# Substitutions in an antibody Fv directed at proteinase inhibitor I13

The target is proteinase inhibitor I13 from Mesangiospermae: MADQCEGKDSWPELLGAQGTVAKETIESENSLVKAEIVLEGTIVPINIRRQCDRVRVWVDTDGIVTRVPTIG

The starting Fv, numbered sequentially along each chain, is: VH: EVQLVQSGAEVKKPGESLKISCKGSGYDFSESGIGWVRQMPGKGLEWMGIIYLYIDVIRYSPSFQGQVTISADKSITTAYLQWSSLKASDTAMYYCARSLRLIPRIGSDLWGQGTLVTVSS VL: DIVMTQTPLSSPVTLGQPASISCRSSQSLFIEVLGNRLSWLQQRPGQPPRLLIYEASKRASGVPDRFSGSGAGTDFTLKISRVEAEDVGVYYCMQNFEPPYTFGGGTKVEIK

Backbone model:
Amino acid sequence: MADQCEGKDSWPELLGAQGTVAKETIESENSLVKAEIVLEGTIVPINIRRQCDRVRVWVDTDGIVTRVPTIG
Amino acid sequence: EVQLVQSGAEVKKPGESLKISCKGSGYDFSESGIGWVRQMPGKGLEWMGIIYLYIDVIRYSPSFQGQVTISADKSITTAYLQWSSLKASDTAMYYCARSLRLIPRIGSDLWGQGTLVTVSS
Amino acid sequence: DIVMTQTPLSSPVTLGQPASISCRSSQSLFIEVLGNRLSWLQQRPGQPPRLLIYEASKRASGVPDRFSGSGAGTDFTLKISRVEAEDVGVYYCMQNFEPPYTFGGGTKVEIK
Repeated sequence: MADQCEGKDSWPELLGAQGTVAKETIESENSLVKAEIVLEGTIVPINIRRQCDRVRVWVDTDGIVTRVPTIG
Repeated sequence: EVQLVQSGAEVKKPGESLKISCKGSGYDFSESGIGWVRQMPGKGLEWMGIIYLYIDVIRYSPSFQGQVTISADKSITTAYLQWSSLKASDTAMYYCARSLRLIPRIGSDLWGQGTLVTVSS
Repeated sequence: DIVMTQTPLSSPVTLGQPASISCRSSQSLFIEVLGNRLSWLQQRPGQPPRLLIYEASKRASGVPDRFSGSGAGTDFTLKISRVEAEDVGVYYCMQNFEPPYTFGGGTKVEIK
């Protein structure tokens, strides 16, 4: 299984951005991914493989991005 | 006790500087944000901006961008709102309010008592 | 900026009777996963604001069950089922959908 994903795979510049804006930016900059907004504190499945078609956009209660969005 | 305690009332003249404070206690300050709200005499509420302490990001309302500075000192669990040069139109009540990172779907759940700022010649 | 329009401006109510406050936003406040980004605040005379309702319909801790919120998208309502003397004050809706966060103009509830 390849560990590398195609296209841009990290968005450090989106830390602190509004989550909906971040989702739009991510999906426009890499057409191969779907960005999913996730509220901080949500328990998510532990993946043993990197998912190349998903970016989780972690947000606080104000909808502000709290982690650097990355493919996985 | 979980609380936000603001600094006392201020009477200032136009052109003077001012820094007011909001001290959080009884909770993990660094896992929160502190927002600032203005209420001009007899008027409603206006969001000024917020500092998100867990990511060190400051956001301003466009109406207040460049007019005030929001900051914090985590070591003393205190947020600040400051003006470099006050105007008479800055006369208002100023509230700080907490935003929590980890308690889901609640914003502004804890408010300070307010700091009255009066700016007059 | 998202405009928040509250009606009525003033709501004089007989003690023990219901009050209803409407808030309309200029765009939908719904975010998948986060729900409707609408809060109701109460400001009693001479006091700071107090959170009553978040996520359009959820009561904050310590808020009596005579307060209820409803609505979705652009149209929201705060109801007080039986107004008590302590409920006198100004009520604000607030959106936290996107910065700048904005408030309605306020609704004054008073006993007639």

All structures and binding effects described here are computed predictions, not experimental measurements.

## Round 1: VH R105K and VL N96H

In the starting design, the initial reference, VH R105 rests against target L39 and VL N96 hydrogen-bonds to the backbone of target T61. With lysine and histidine in their places, predicted binding is essentially unchanged. VH K105 has no stable contact and VL H96 only grazes target D62, suggesting that neither original interaction is essential.

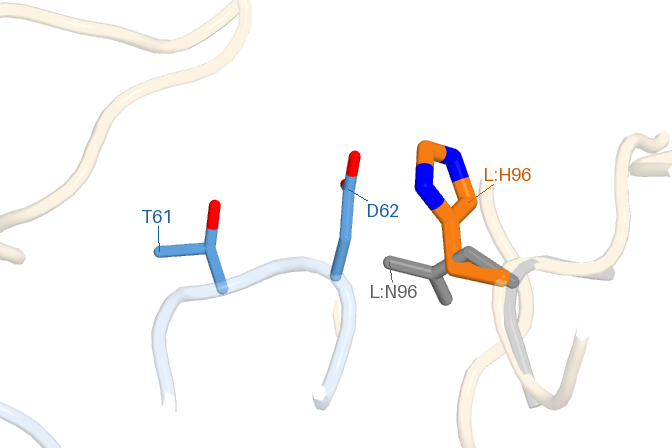
VL N96H is shown near target T61 and D62, with the old side chain gray, the new one orange and target residues blue. Each close-up shows one of several predicted models, with close polar atoms joined by dashes; the text follows the consensus of the predictions, so the two can differ.

## Round 2: VH I55V and VH R105K

VH I55, which lies against target L15 and T66, is shortened to valine, while lysine again replaces VH R105 beside target L39. Computed binding holds level. Valine keeps the same partners, the lysine makes no lasting contact, and VL N96 gains a hydrogen bond to target D62. A smaller aliphatic residue appears adequate at VH 55.

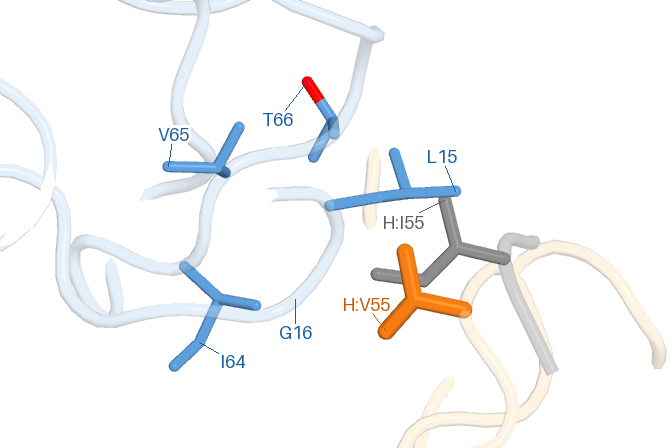
VH I55V is shown with target L15, G16 and T66.

## Round 3: VH I103V, VH R105K and VL V33I

VH R105K, beside target L39, now accompanies substitutions at two peripheral residues: VH I103 brushes target T61, and VL V33 brushes target I37 and L39. The variant is a comparable predicted binder. VL I33 settles against I37, while VH V103 and K105 just reach T61. These conservative changes at the rim seem to matter little.

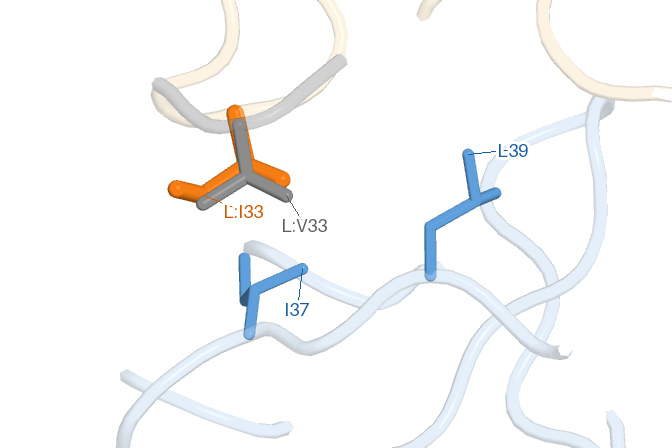
VL V33I is shown beside target I37 and L39.

## Round 4: VH Y54W, VH I103V and VL Y101G

VH Y54 hydrogen-bonds to target D60 and lies against it and T66, while VL Y101 rests on target D62 and bonds to its backbone. Both are replaced, along with VH I103 at the edge of target T61. Predicted binding is weaker. The complex cannot be modelled reliably, so the new contacts are unknown. Losing the tyrosine hydroxyls, and the entire ring at VL 101, is a plausible cause.

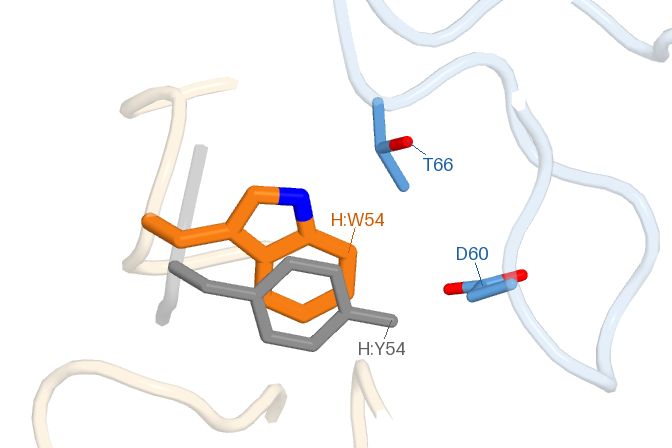
VH Y54W is shown with target D60 and T66.

## Round 5: VH R59Q and VL I31T

Glutamine replaces VH R59, a hydrogen-bond donor to the backbone of target G16, and threonine replaces VL I31, which lightly contacts target Q18, T20 and I37. The pair is expected to reduce affinity. No dependable binding geometry emerges. The shorter glutamine may fail to reach G16, although the threonine could also be responsible.

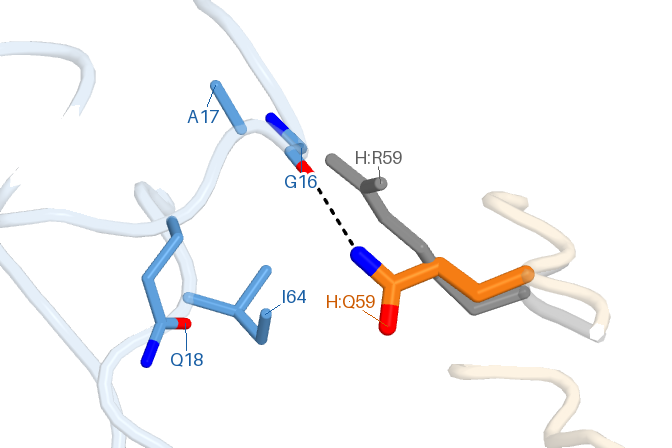
VH R59Q is shown near target G16, A17 and Q18.

## Round 6: VH I55L, VH R101S and VL N96H

Before substitution, VH R101 forms a salt bridge with target E40 but sits near the like charge of target R67. VH I55 contacts target L15 and T66, and VL N96 bonds to the target T61 backbone. Together, the replacements leave computed binding about the same.

VH L55 keeps both partners, VH S101 bonds to T61 through its backbone, and VL H96 skims target Q18 and D62. Elsewhere, VH Y52 and L100 lose their hydrogen bonds to the target, and VH Y54 leaves T66. Relief of charge repulsion may offset some of these losses.

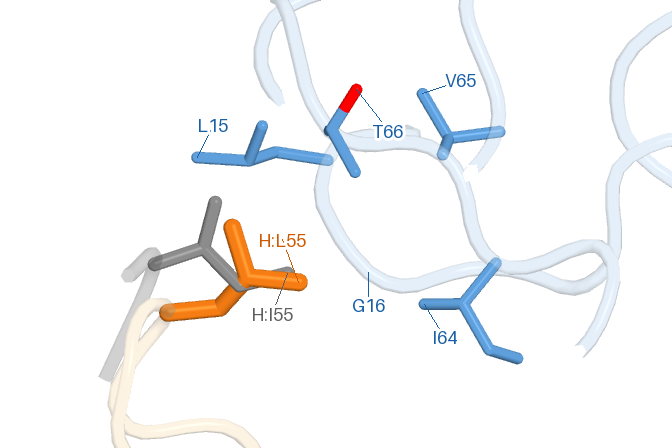
VH I55L is shown with target L15, G16 and T66.

## Round 7: VH Y54N and VH R59F

This round alters VH Y54, the partner of target D60 and T66, and VH R59, which bonds to target G16. The substitutions are predicted to destabilize the complex. Its arrangement is uncertain, but chemistry offers possible reasons: asparagine lacks tyrosine's reach and flat surface, and a phenylalanine side chain cannot donate a hydrogen bond.

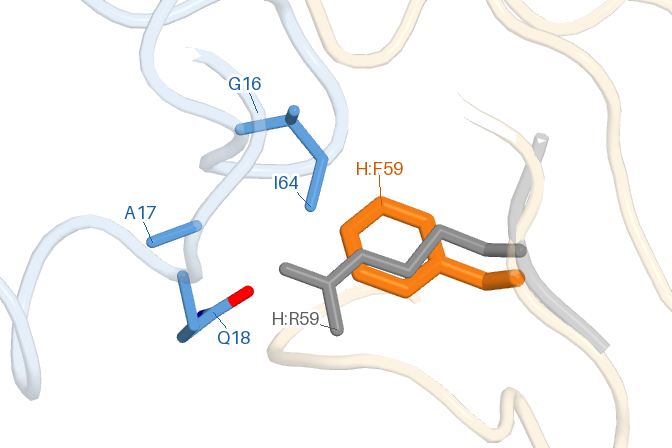
VH R59F is overlaid on the reference pose near target G16, A17 and Q18.

## Round 8: VH R59L, VH P104Y and VL F97S

In the reference, VH R59 bonds to target G16, VH P104 grazes target T61, and the backbone of VL F97 bonds to target Q18. With all three replaced, computed binding goes down, and the Fv cannot be placed with confidence. Leucine cannot reproduce arginine's hydrogen bond, and removing proline may reshape CDR-H3, but the effects are inseparable.

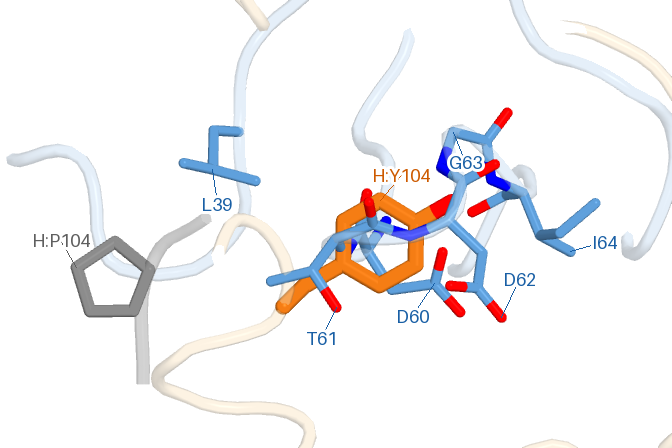
VH P104Y is overlaid on the reference pose near target L39, T61 and D62.

## Round 9: VH S99G and VL E98D

Glycine removes the VH S99 side chain, a hydrogen-bond partner of target D62, while aspartate shortens VL E98 at the fringe of target Q18. No appreciable change in affinity is expected. VH G99 has no persistent contact and VL D98 remains marginal, so the serine's bond appears dispensable here.

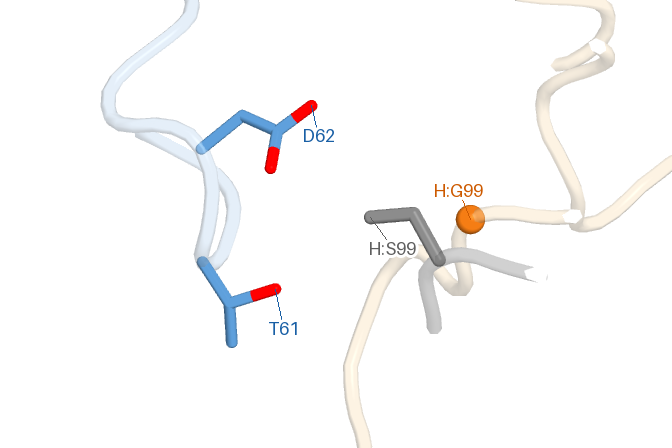
VH S99G is shown with target T61 and D62.

## Round 10: VH Y54S and VH I106E

Serine replaces VH Y54 against target D60 and T66, and glutamate replaces VH I106, whose backbone bonds to target T61. The result is a poorer predicted binder with no trustworthy pose. Serine is probably too small to stand in for tyrosine, and added negative charge may be unwelcome near target D60 and D62.

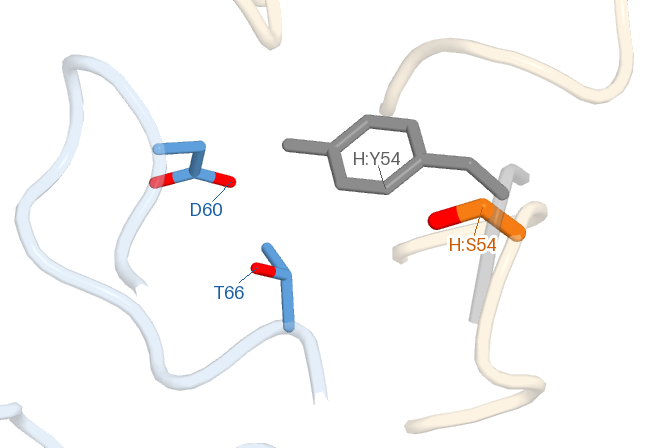
VH Y54S is shown with target D60 and T66.

## Round 11: VH I106R and VL Y101R

The reference is still the starting design. Arginine replaces both VH I106, with its backbone bond to target T61, and VL Y101, which contacts target D62. Predicted binding is stronger, and this variant becomes the reference. VL R101 forms a salt bridge with D62, whereas VH R106 has no settled partner. Positive charge probably complements this acidic loop, though neither substitution is tested alone.

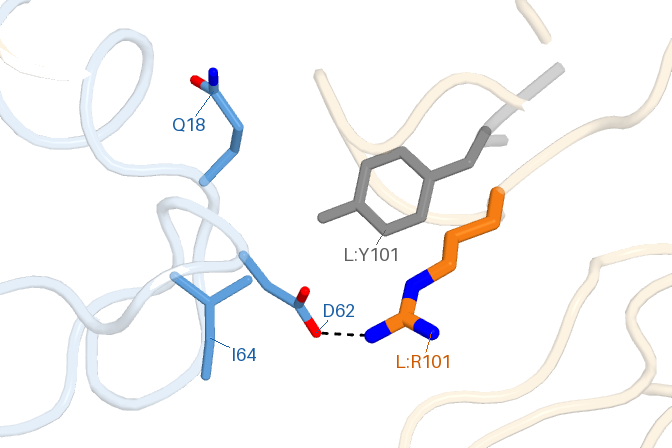
VL Y101R is shown with target Q18, D62 and I64.

## Round 12: VH R59K and VL R101H

VH R59, bonded to target G16, becomes lysine, and VL R101, paired with target D62, becomes histidine. Computed binding goes up, and both substitutions are carried forward. Lysine preserves the bond to the G16 backbone, while histidine rests against D62 without a salt bridge. These contacts do not explain the gain.

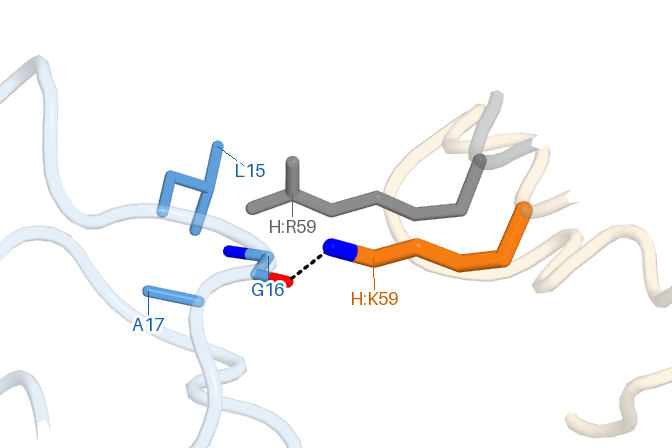
VH R59K is shown near target L15, G16 and A17.

## Round 13: VH Y54H and VH I55H

Histidines replace VH Y54, which engages target D60 and T66, and VH I55, which in this reference leans on T66. Predicted binding is far weaker, and no reliable structure is obtained. Histidine may be too short to replace the tyrosine's bond and too polar for the neighbouring aliphatic position.

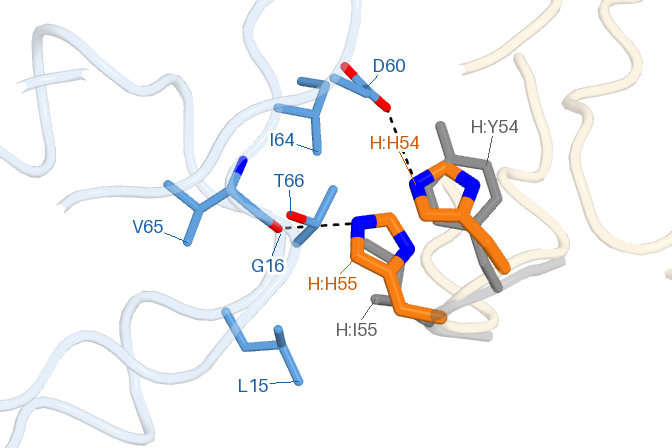
VH Y54H and I55H are shown with target L15, D60 and T66.

## Round 14: VH Y52R, VH K59R and VH L100P

Ahead of these substitutions, VH Y52 hydrogen-bonds to target D62 and lies against it and I64. VH K59 bonds to target G16, and the VH L100 backbone to target T61. The combination is expected to enhance affinity and becomes the reference.

VH R52 forms salt bridges with target D60 and D62 while still contacting I64, and VH R59 keeps the G16 bond. VH P100, lacking an amide hydrogen, merely brushes T61, and VL P99 loses contact with I64. The new charge pairing is the likeliest explanation, although no variant isolates it.

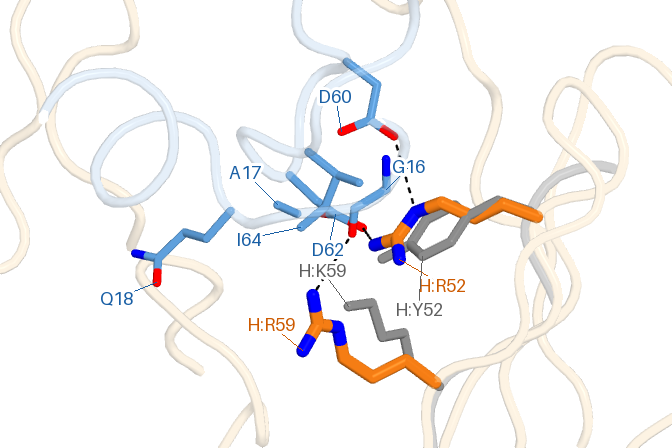
VH Y52R and K59R are shown with target G16, D60, D62 and I64.

## Round 15: VH V57Y, VH P100M and VH L102S

In the reference, VH V57 sits against target G16, VH P100 just reaches target T61, and VH L102 rests on target E40. Replacing them is predicted to destabilize the complex, so the reference stands. VH Y57 and S102 keep the same partners and VH M100 restores the backbone bond to T61. However, VH I55 loses target L15 and VH S99 loses its bond to target D62, perhaps because the altered side-chain sizes shift the loops.

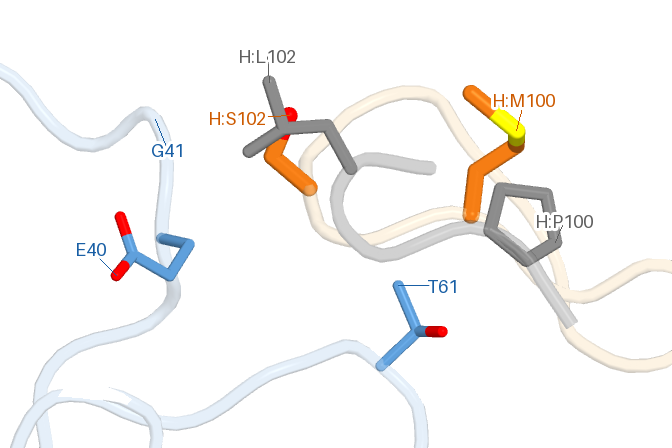
VH L102S and P100M are shown with target E40, G41 and T61.

## The resulting design and the target's preferences

The best design comes from round 14 and is a far better predicted binder than the start, with moderate confidence in its modelled interface. It carries VH Y52R, L100P and I106R, together with VL Y101H.

Its sequence is: VH: EVQLVQSGAEVKKPGESLKISCKGSGYDFSESGIGWVRQMPGKGLEWMGIIRLYIDVIRYSPSFQGQVTISADKSITTAYLQWSSLKASDTAMYYCARSPRLIPRRGSDLWGQGTLVTVSS VL: DIVMTQTPLSSPVTLGQPASISCRSSQSLFIEVLGNRLSWLQQRPGQPPRLLIYEASKRASGVPDRFSGSGAGTDFTLKISRVEAEDVGVYYCMQNFEPPHTFGGGTKVEIK

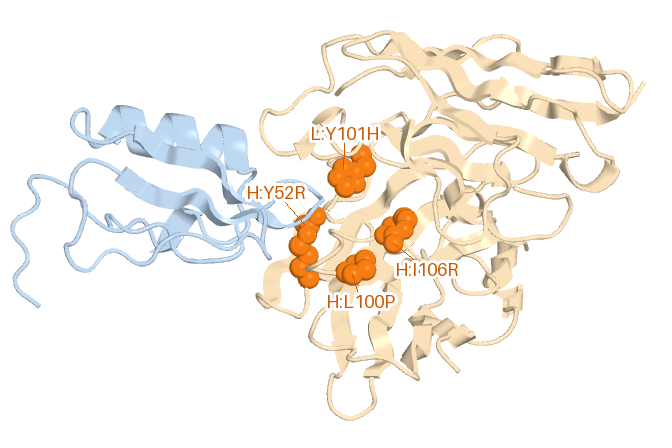
The final complex is shown with the target pale blue, the binder pale orange and side chains that differ from the start as orange spheres.

The predictions favor a binder that surrounds the target's acidic D60–D62 segment with positive charge and hydrogen-bond donors, although every preference is inferred from combined substitutions. Arginine suits VH 52, where it reaches both aspartates, and tyrosine suits VH 54, against target D60 and T66. Histidine or arginine fits VL 101 beside D62, while VL R37 and N96 bond to the target T61 backbone. Nearby, VH 59 favors a long basic donor for target G16, and VH 55 an aliphatic residue against target L15 and T66. Conservative changes at VH 105, VL 33 and VL 98 appear tolerated.

The predictions disfavor combinations that replace VH Y54, put an uncharged residue at VH 59, reduce VL 101 to glycine, or bring an acidic side chain to VH 106 beside the target's aspartates.